# Fitting a nanobody to SdhE, swap by swap

A phenylalanine ends the chain of this target, the FAD assembly factor SdhE from Cocleimonas. It lies in a loop, beside helices that supply the rest of the binding site with a mix of greasy and charged side chains. The binder is a 126-residue nanobody.

Target sequence: MKDTPEYSKLRWHCRRGVKELDVVFCEFLENHYPTADEETQQGFKELLDIEDPILLSLLMNYHTTDNELHNRIMVKLRDLF

Starting nanobody: QVQLQESGGGLVQAGGSLTLSCAVSGLTDDIYTMGWFRQAPGKEREFVAAISLLFDPTYYTDSVKGRFTISRDNAKNTVFLQMNSLKPEDTAVYYCAASKVLKIKKLRNPANVDYWGQGTQVTVSS

Computed backbone of the complex, before any changes:
């Protein structure tokens, strides 16, 4: 998996130029994503399409979304630090 | 070379307050957590408090919750431990710690500490 073009694109998308996001999202991608179920993998990809200010707010637990899958993945992300 | 220098220790009456400081130099981009430990005479070094350098979440051992506050300055060169309502049981050498672990609760285990300060003595008299 980690040597596929698809995974390389995800690695690029995790590098957002904001240290807090880079560290947390790259940690999930490298150490949790490969063994996650397909629903979680898809939800993670969807989160990567969200704008940095919104992702920061979600990660800091200032907001939640209407998407239950995204909220569950955000709990996992917050538990990384 | 990551270097940690504690200051602010001293003698204080029970019920009093004290602020410890940890000056940090040589911090690398892969240090994600910092914290405080303490060691009373004849006891092992024990975890007191931790702070994440990413989002500033904090974690405390139960015996200090509500009395101690860990924080850092905006320049991120100094970590503080504000100690209020001090008890004789808080008497110990206090050590600043820095670690590459991302998850702040892992700092509870001193084996996960990568860098230690030299320590500062806190003595609380009754």
């Amino acid at each position: 998996m980690k040597d596929t073009p698809e995974y390389s694109k995800l690695r690029w998308h995790c590098r957002r130029g904001v240290k807090e996001l880079d560290v947390v999202f790259c940690e999930f991608l490298e150490n949790h994503y490969p063994t996650a179920d397909e629903e979680t993998q898809q939800g993670f990809k969807e989160l990567l399409d969200i704008e940095d200010p919104i992702l920061l707010s979600l990660l800091m637990n200032y907001h939640t979304t209407d998407n239950e899958l995204h909220n569950r993945i955000m709990v996992k992300l917050r538990d990384l630090f | 070379q990551v270097q940690l220098q504690e200051s602010g220790g001293g003698l204080v009456q029970a019920g009093g307050s004290l602020t410890l400081s940890c000056a940090v130099s040589g911090l690398t981009d892969d240090i994600y957590t910092m914290g405080w430990f303490r060691q009373a005479p004849g006891k092992e070094r024990e975890f007191v408090a931790a702070i994440s350098l990413l989002f500033d979440p904090t974690y405390y051992t139960d015996s200090v919750k509500g009395r101690f506050t860990i924080s850092r300055d905006n320049a991120k060169n100094t970590v503080f431990l504000q100690m209020n309502s001090l008890k004789p049981e808080d008497t110990a050498v206090y050590y600043c710690a820095a670690s590459k672990v991302l998850k702040i609760k892992k700092l509870r285990n001193p084996a996960n500490v990568d860098y230690w300060g030299q320590g500062t003595q806190v003595t609380v008299s009754s």

Every structure and outcome here comes from a model's prediction, not from an experiment. Numbering runs sequentially along each chain, without an antibody scheme. All swaps are in the nanobody, and each variant is built from and compared with the best design so far, the incumbent.

## 1. Y32Q+F55Y+L102A

Y32 in CDR1 rests on target V23. F55 in CDR2 lies against target E20, L59, M60 and F81, and L102 in CDR3 against target V23, E27, L80 and F81. Does Y32Q+F55Y+L102A undermine what the starting design does well?

Result: Yes, it is predicted to undermine it severely, and no reliable binding arrangement emerges. Nonpolar contact probably suffers in all three loops, though no single swap can be blamed.

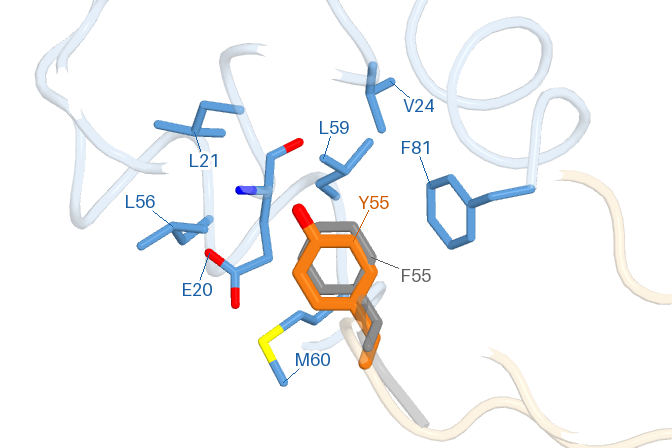
F55Y overlaid on the earlier pose near target E20, L59, M60 and F81, with the old side chain gray, the new one orange and target residues blue. Each close-up shows one of several predicted models, with close polar atoms joined by dashes; some don't hold up in repeat predictions, and the text doesn't count them.

## 2. L54G+L102T+K103F

L54 in CDR2 touches target K19 and V23. L102 meets target V23, E27, L80 and F81, while its neighbour K103 forms a salt bridge with target D79. How does L54G+L102T+K103F affect complex formation?

Result: Complex formation is predicted to be strongly disfavoured, with the nanobody's position left uncertain. Losing two leucines and a charge pair is a plausible cause, but their shares cannot be separated.

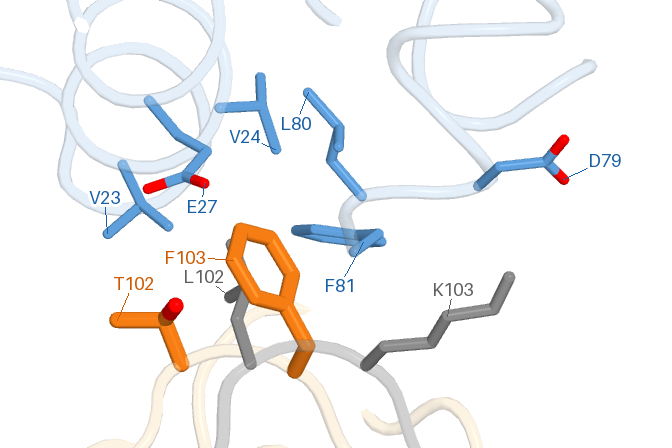
K103F and L102T beside target V23, E27, D79, L80 and F81.

## 3. F55P

F55 sets its ring among target E20, L59, M60 and F81. Would the F55P variant be a stronger or a weaker candidate?

Result: Much weaker, the prediction suggests, and it cannot be placed with confidence. Proline probably falls short of the surface an aromatic ring covers, and it may also distort CDR2.

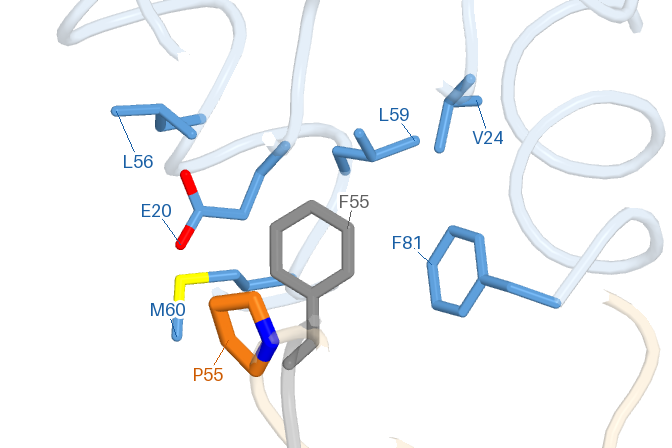
F55P overlaid on the earlier pose near target E20, L59, M60 and F81.

## 4. T33A+D56P+I104V

Neither T33 in CDR1 nor D56 in CDR2 keeps a steady hold on the target, and I104 in CDR3 only grazes target F81. What consequence does T33A+D56P+I104V have for binding?

Result: Predicted binding becomes stronger, and this variant becomes the incumbent. P56 now rests on target M60, while A33 makes no lasting contact and V104 still just brushes target F81. K103 gains a hydrogen bond to the backbone of target D79 and leans on F81. L54 lets go of target V23, and F55 of target L59.

Proline may suit the nonpolar methionine better than aspartate does, and may stiffen the loop, but the gain belongs to the three swaps together.

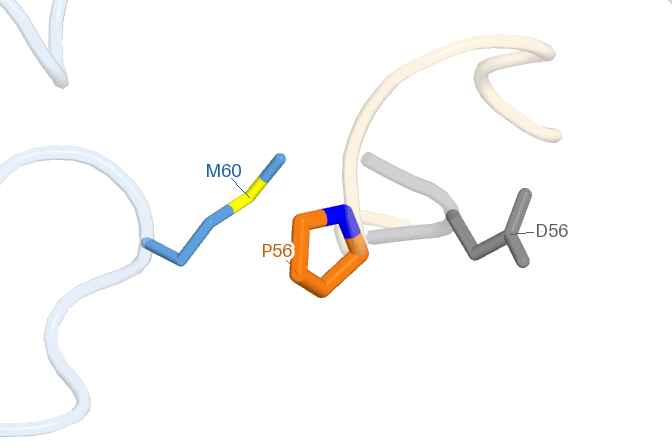
D56P beside target M60.

## 5. L102V

L102 spans target V23, E27, L80 and F81. Does L102V undermine the incumbent's hold?

Result: Yes, the model expects a weaker hold. V102 keeps target V23 and F81 but loses E27 and L80, and L54's return to target V23 does not compensate. Valine is nonpolar too, but a carbon shorter, so reach seems to matter here.

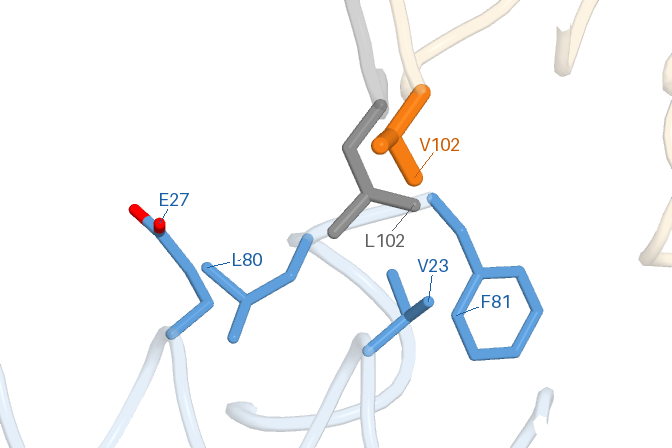
L102V beside target V23, E27, L80 and F81.

## 6. F55Y

In the incumbent, F55 sits against target E20, V24, M60 and F81. What does F55Y alone do to complex formation?

Result: Complex formation is predicted to be heavily disfavoured, and no dependable pose is found. The only addition is a hydroxyl at the ring's tip, which may be forced into a largely nonpolar spot without a hydrogen-bond partner.

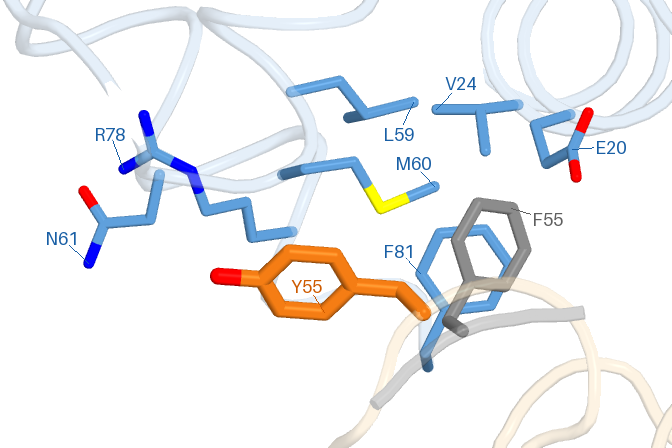
F55Y among target E20, V24, L59, M60 and F81.

## 7. K103L

K103 pairs with the charge of target D79, hydrogen-bonds to its backbone and lies along target F81. Is the K103L variant a stronger or a weaker candidate?

Result: Far weaker in the prediction, with no settled placement. Leucine could offer nonpolar contact but can form neither polar bond, so lysine's charged tip is probably what counts.

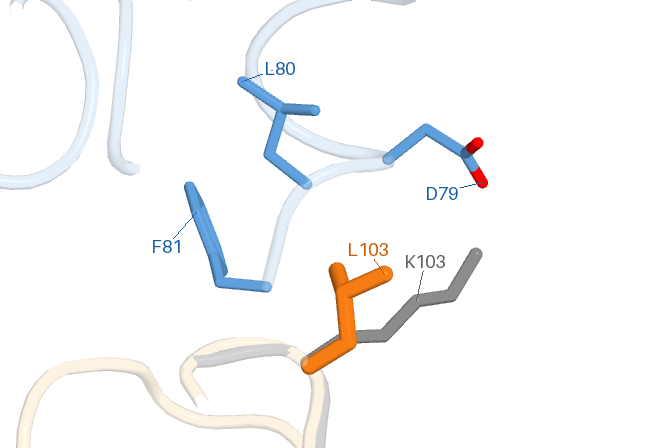
K103L overlaid on the earlier pose near target D79, L80 and F81.

## 8. D30Y+Y32R+L102I

D30 in CDR1 has no regular partner on the target. Y32 covers target V23, and L102 touches target V23, E27, L80 and F81. What follows for binding from D30Y+Y32R+L102I?

Result: Computed binding becomes much weaker, and the pose is unresolved. Arginine brings positive charge near target K19, and isoleucine branches closer to the backbone than leucine. Either could hurt, as could the new tyrosine.

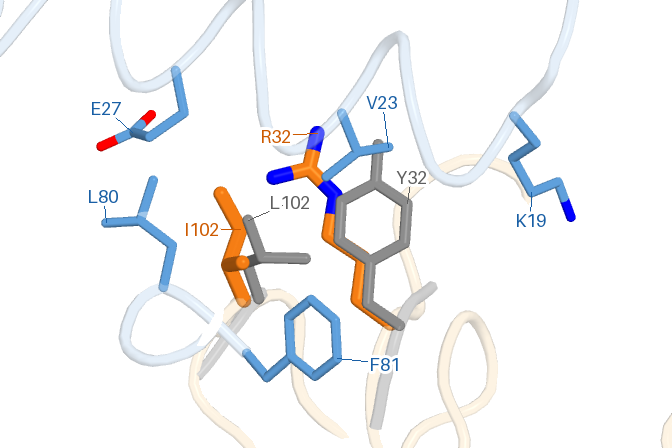
L102I and Y32R near target K19, V23, E27, L80 and F81.

## 9. P56M

P56 rests on target M60. Does P56M undercut what the incumbent does well?

Result: Yes, it is predicted to set the design back. M56 finds no stable contact, and neighbouring P57 comes away from target F81, although L54 regains target V23. Methionine is also nonpolar, so proline's value likely lies in shaping the loop.

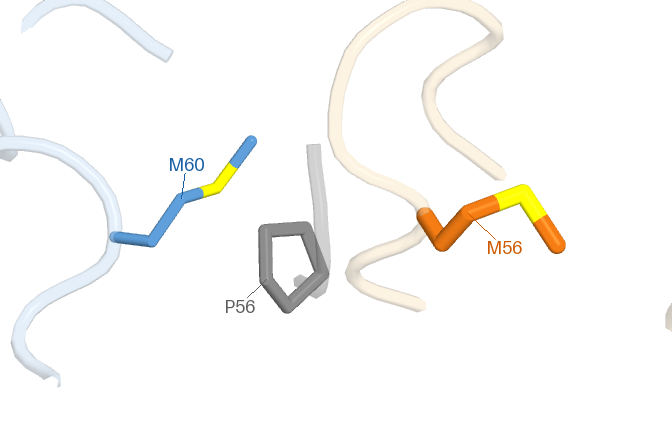
P56M beside target M60.

## 10. L54W

L54 now touches just K19 on the target. How does complex formation respond to L54W?

Result: It is predicted to be sharply disfavoured, and the model offers no trustworthy arrangement. Tryptophan's broad double ring may be too wide to lie against this part of the helix.

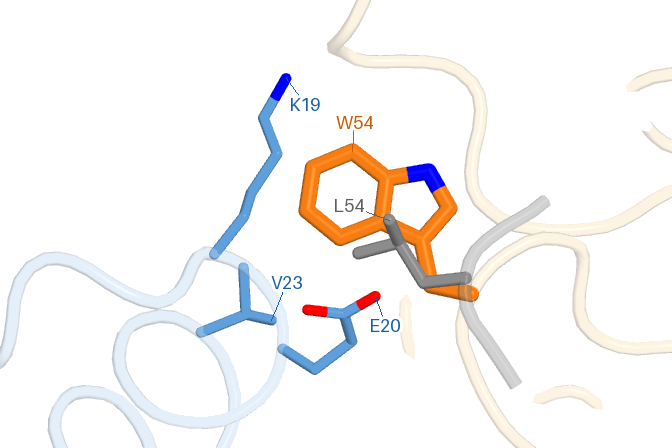
L54W near target K19, E20 and V23.

## 11. L54M

With L54 still resting on target K19, would the L54M variant be a stronger or a weaker candidate?

Result: Neither; it is predicted to be about equivalent, and the incumbent stays. M54 reaches target E20 and V23 as well as K19. The wider contact brings no clear benefit, perhaps because a flexible chain pays a price for being held still.

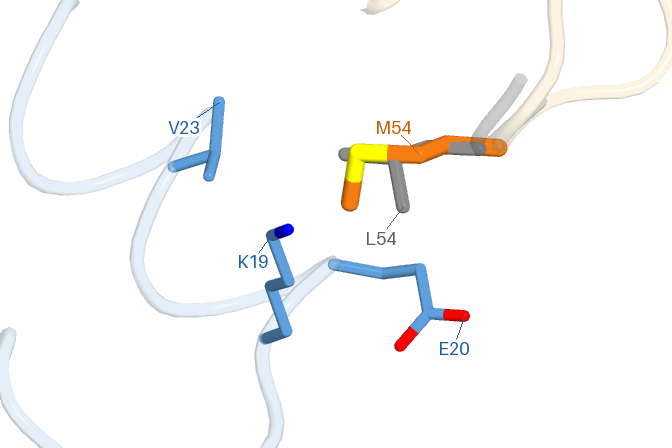
L54M near target K19, E20 and V23.

## 12. L54Y

The same leucine, lying against target K19, is swapped for tyrosine. What consequence does L54Y have for binding?

Result: Predicted binding becomes much stronger, and the variant takes over as incumbent. Y54 lies against target K19 and E20, and F55 picks up target V23. A flat ring, stiffer than methionine and narrower than tryptophan, may fit along the carbon stems of these charged residues while leaving its hydroxyl in water.

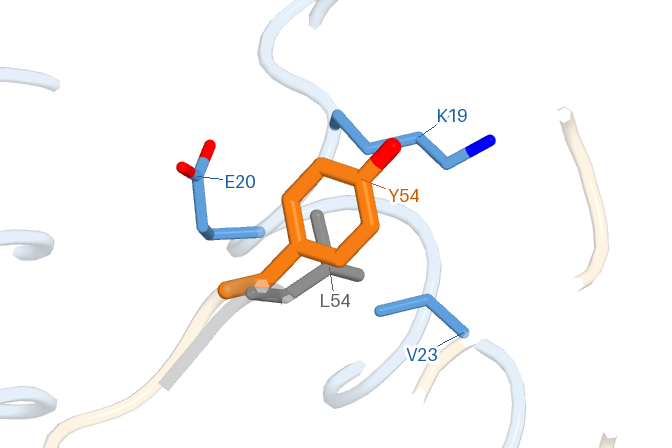
L54Y near target K19, E20 and V23.

## 13. F55R

F55 now nestles among target E20, V23, V24, M60 and F81. Does F55R undermine that fit?

Result: Yes, drastically so in the prediction, which yields no convincing pose. Although target E20 offers an opposite charge, the surroundings are mostly nonpolar and probably ill suited to burying arginine.

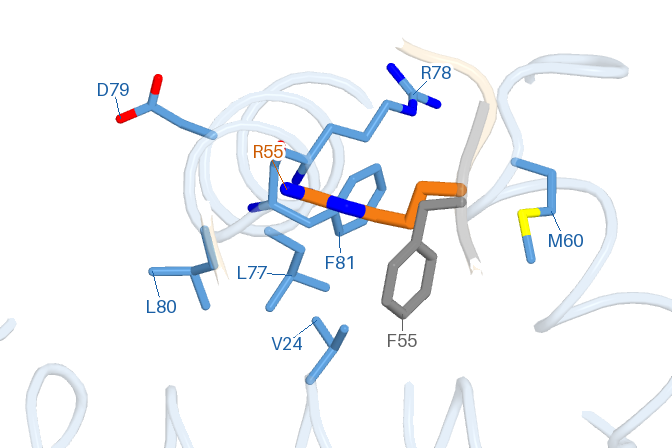
F55R overlaid on the earlier pose near target V24, M60, D79, L80 and F81.

## 14. D29L

D29 in CDR1 hydrogen-bonds through its backbone to target K19. What is the effect of D29L on complex formation?

Result: Complex formation is predicted to be strongly disfavoured, with no firm placement. The contact alone does not explain this, since leucine retains the backbone atoms. Aspartate may help shape the loop or attract the nearby lysine.

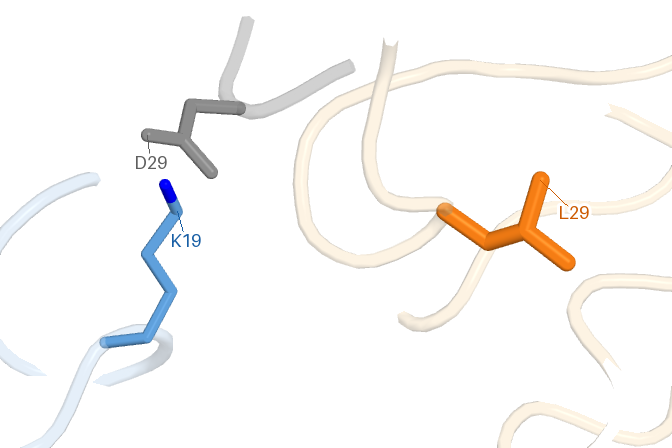
D29L overlaid on the earlier pose near target K19.

## 15. Y32W

In this incumbent, Y32 touches both K19 and V23 on the target. Would Y32W make a stronger or a weaker candidate?

Result: Much weaker, according to the model, which cannot seat it reliably. Being aromatic is apparently not enough: the larger ring may crowd the helix, or tyrosine's hydroxyl may be missed.

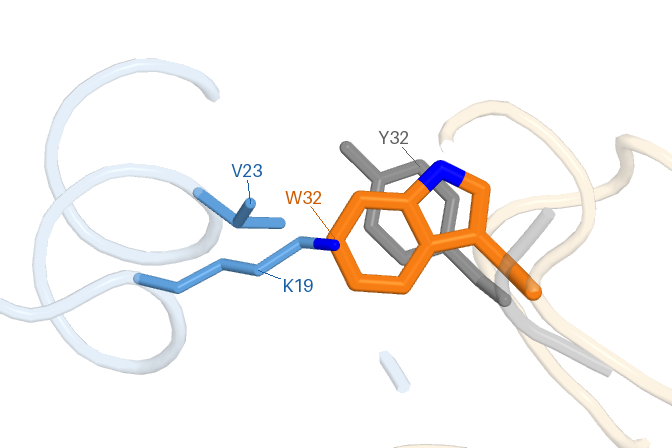
Y32W near target K19 and V23.

## 16. F55W

F55 is surrounded by target E20, V23, V24, M60 and F81. What does F55W mean for binding?

Result: Binding is predicted to strengthen, giving a new incumbent. W55 keeps all those contacts and adds a hydrogen bond to the backbone of target E20. Tryptophan supplies a broad nonpolar face and a ring NH that can donate such a bond. Tyrosine's poor showing here on earlier designs suggests that the placement of the polar group matters more than bulk.

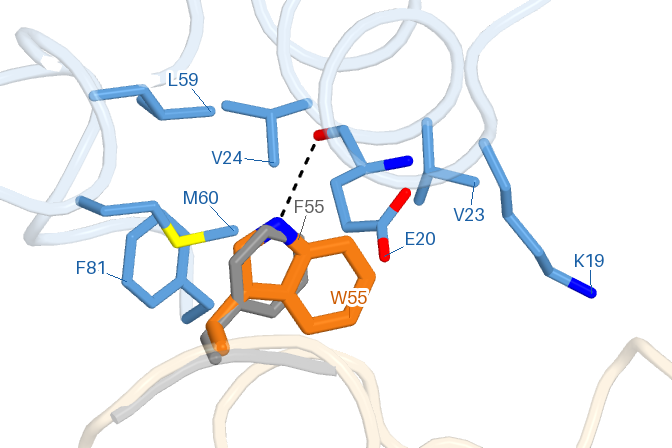
F55W among target E20, V23, V24, M60 and F81.

## 17. A33V

A33 makes no consistent contact with the target. Does A33V undermine the incumbent?

Result: No, it is predicted to keep pace, and alanine is retained. V33 does not engage the target either, which probably explains why a modest increase in size matters little.

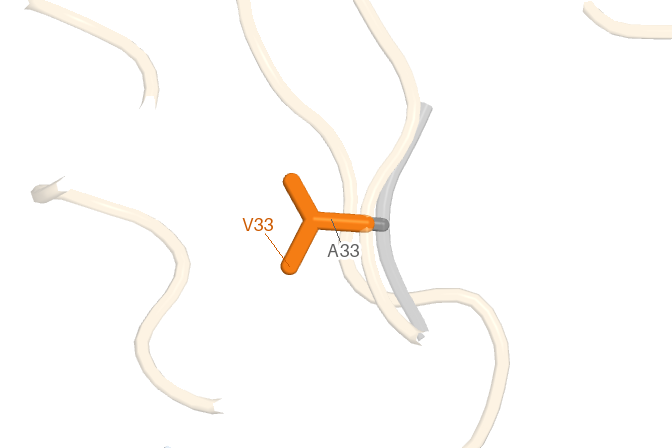
A33V, with no target residue close enough to be drawn.

## 18. D30E+P57L+K103T

D30 has no steady target partner, and P57 in CDR2 touches target F81. K103 also touches F81 and grips target D79 by salt bridge and hydrogen bond. How does complex formation fare with D30E+P57L+K103T?

Result: It is predicted to be greatly disfavoured, leaving the pose in doubt. Threonine is short and uncharged, and the cost of K103L makes it a likely contributor. The other swaps may add to the loss.

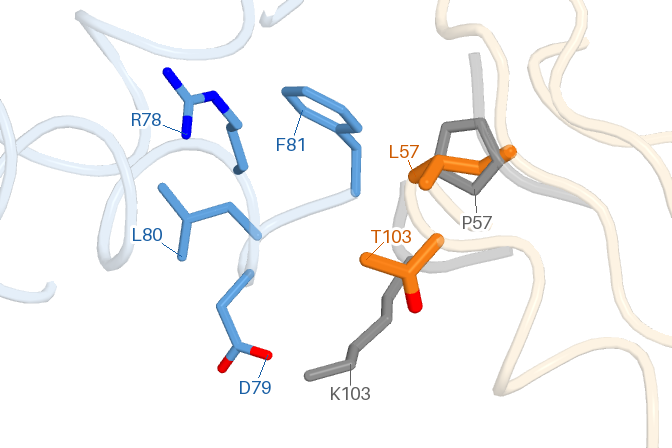
K103T and P57L overlaid on the earlier pose near target D79, L80 and F81.

## 19. Y32R+L102A+V104A

Y32 rests on target V23, L102 spans target V23, E27, L80 and F81, and V104 skims target F81. Is Y32R+L102A+V104A a stronger or a weaker candidate?

Result: Far weaker, by prediction, with no credible pose. Even valine loses ground at position 102, so alanine is probably too small, but its effect cannot be separated from the other swaps.

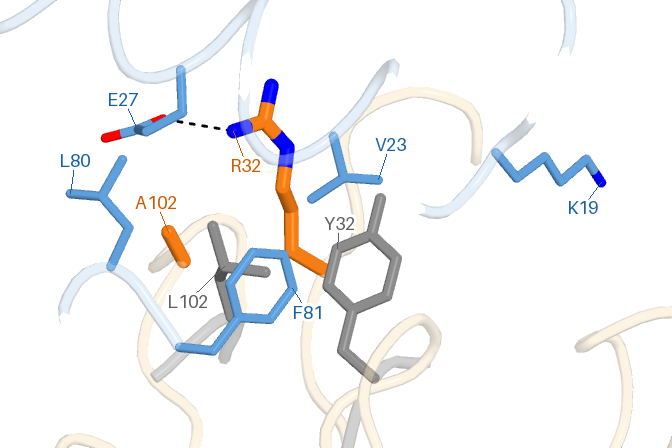
L102A and Y32R near target K19, V23, E27, L80 and F81.

## The resulting design

The best design is variant 16, which carries T33A+L54Y+F55W+D56P+I104V. Its interface is modelled with confidence, and it is predicted to bind far better than the start.

Final nanobody: QVQLQESGGGLVQAGGSLTLSCAVSGLTDDIYAMGWFRQAPGKEREFVAAISLYWPPTYYTDSVKGRFTISRDNAKNTVFLQMNSLKPEDTAVYYCAASKVLKVKKLRNPANVDYWGQGTQVTVSS

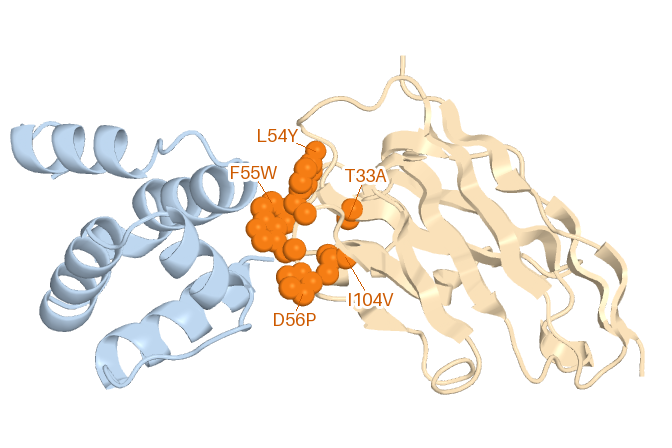
The whole final complex, with the target pale blue, the nanobody pale orange and the side chains that differ from the start as orange spheres.

## What does this target want from a binder?

The predictions favour nonpolar cover over target V23, V24, M60 and F81, with polar bonds around it. In CDR2, that means W55 filling the patch and bonding to the backbone of target E20, with Y54 against target K19. P56 and P57 add compact, rigid contact with target F81, and P56 also meets M60.

In CDR3, they favour a leucine at 102, long enough to reach target E27 and L80, and a lysine at 103 to pair with target D79. In CDR1, they favour keeping D29 by target K19 and Y32 on target V23, while position 33 accepts alanine or valine.

They argue against tyrosine, arginine or proline at 55, tryptophan at 32 or 54, methionine at 56, shortening L102, and trading the charge of D29 or K103 for leucine. Shape appears to matter as much as chemical class: tyrosine and tryptophan each help at one of the neighbouring positions 54 and 55, and each is costly at the other.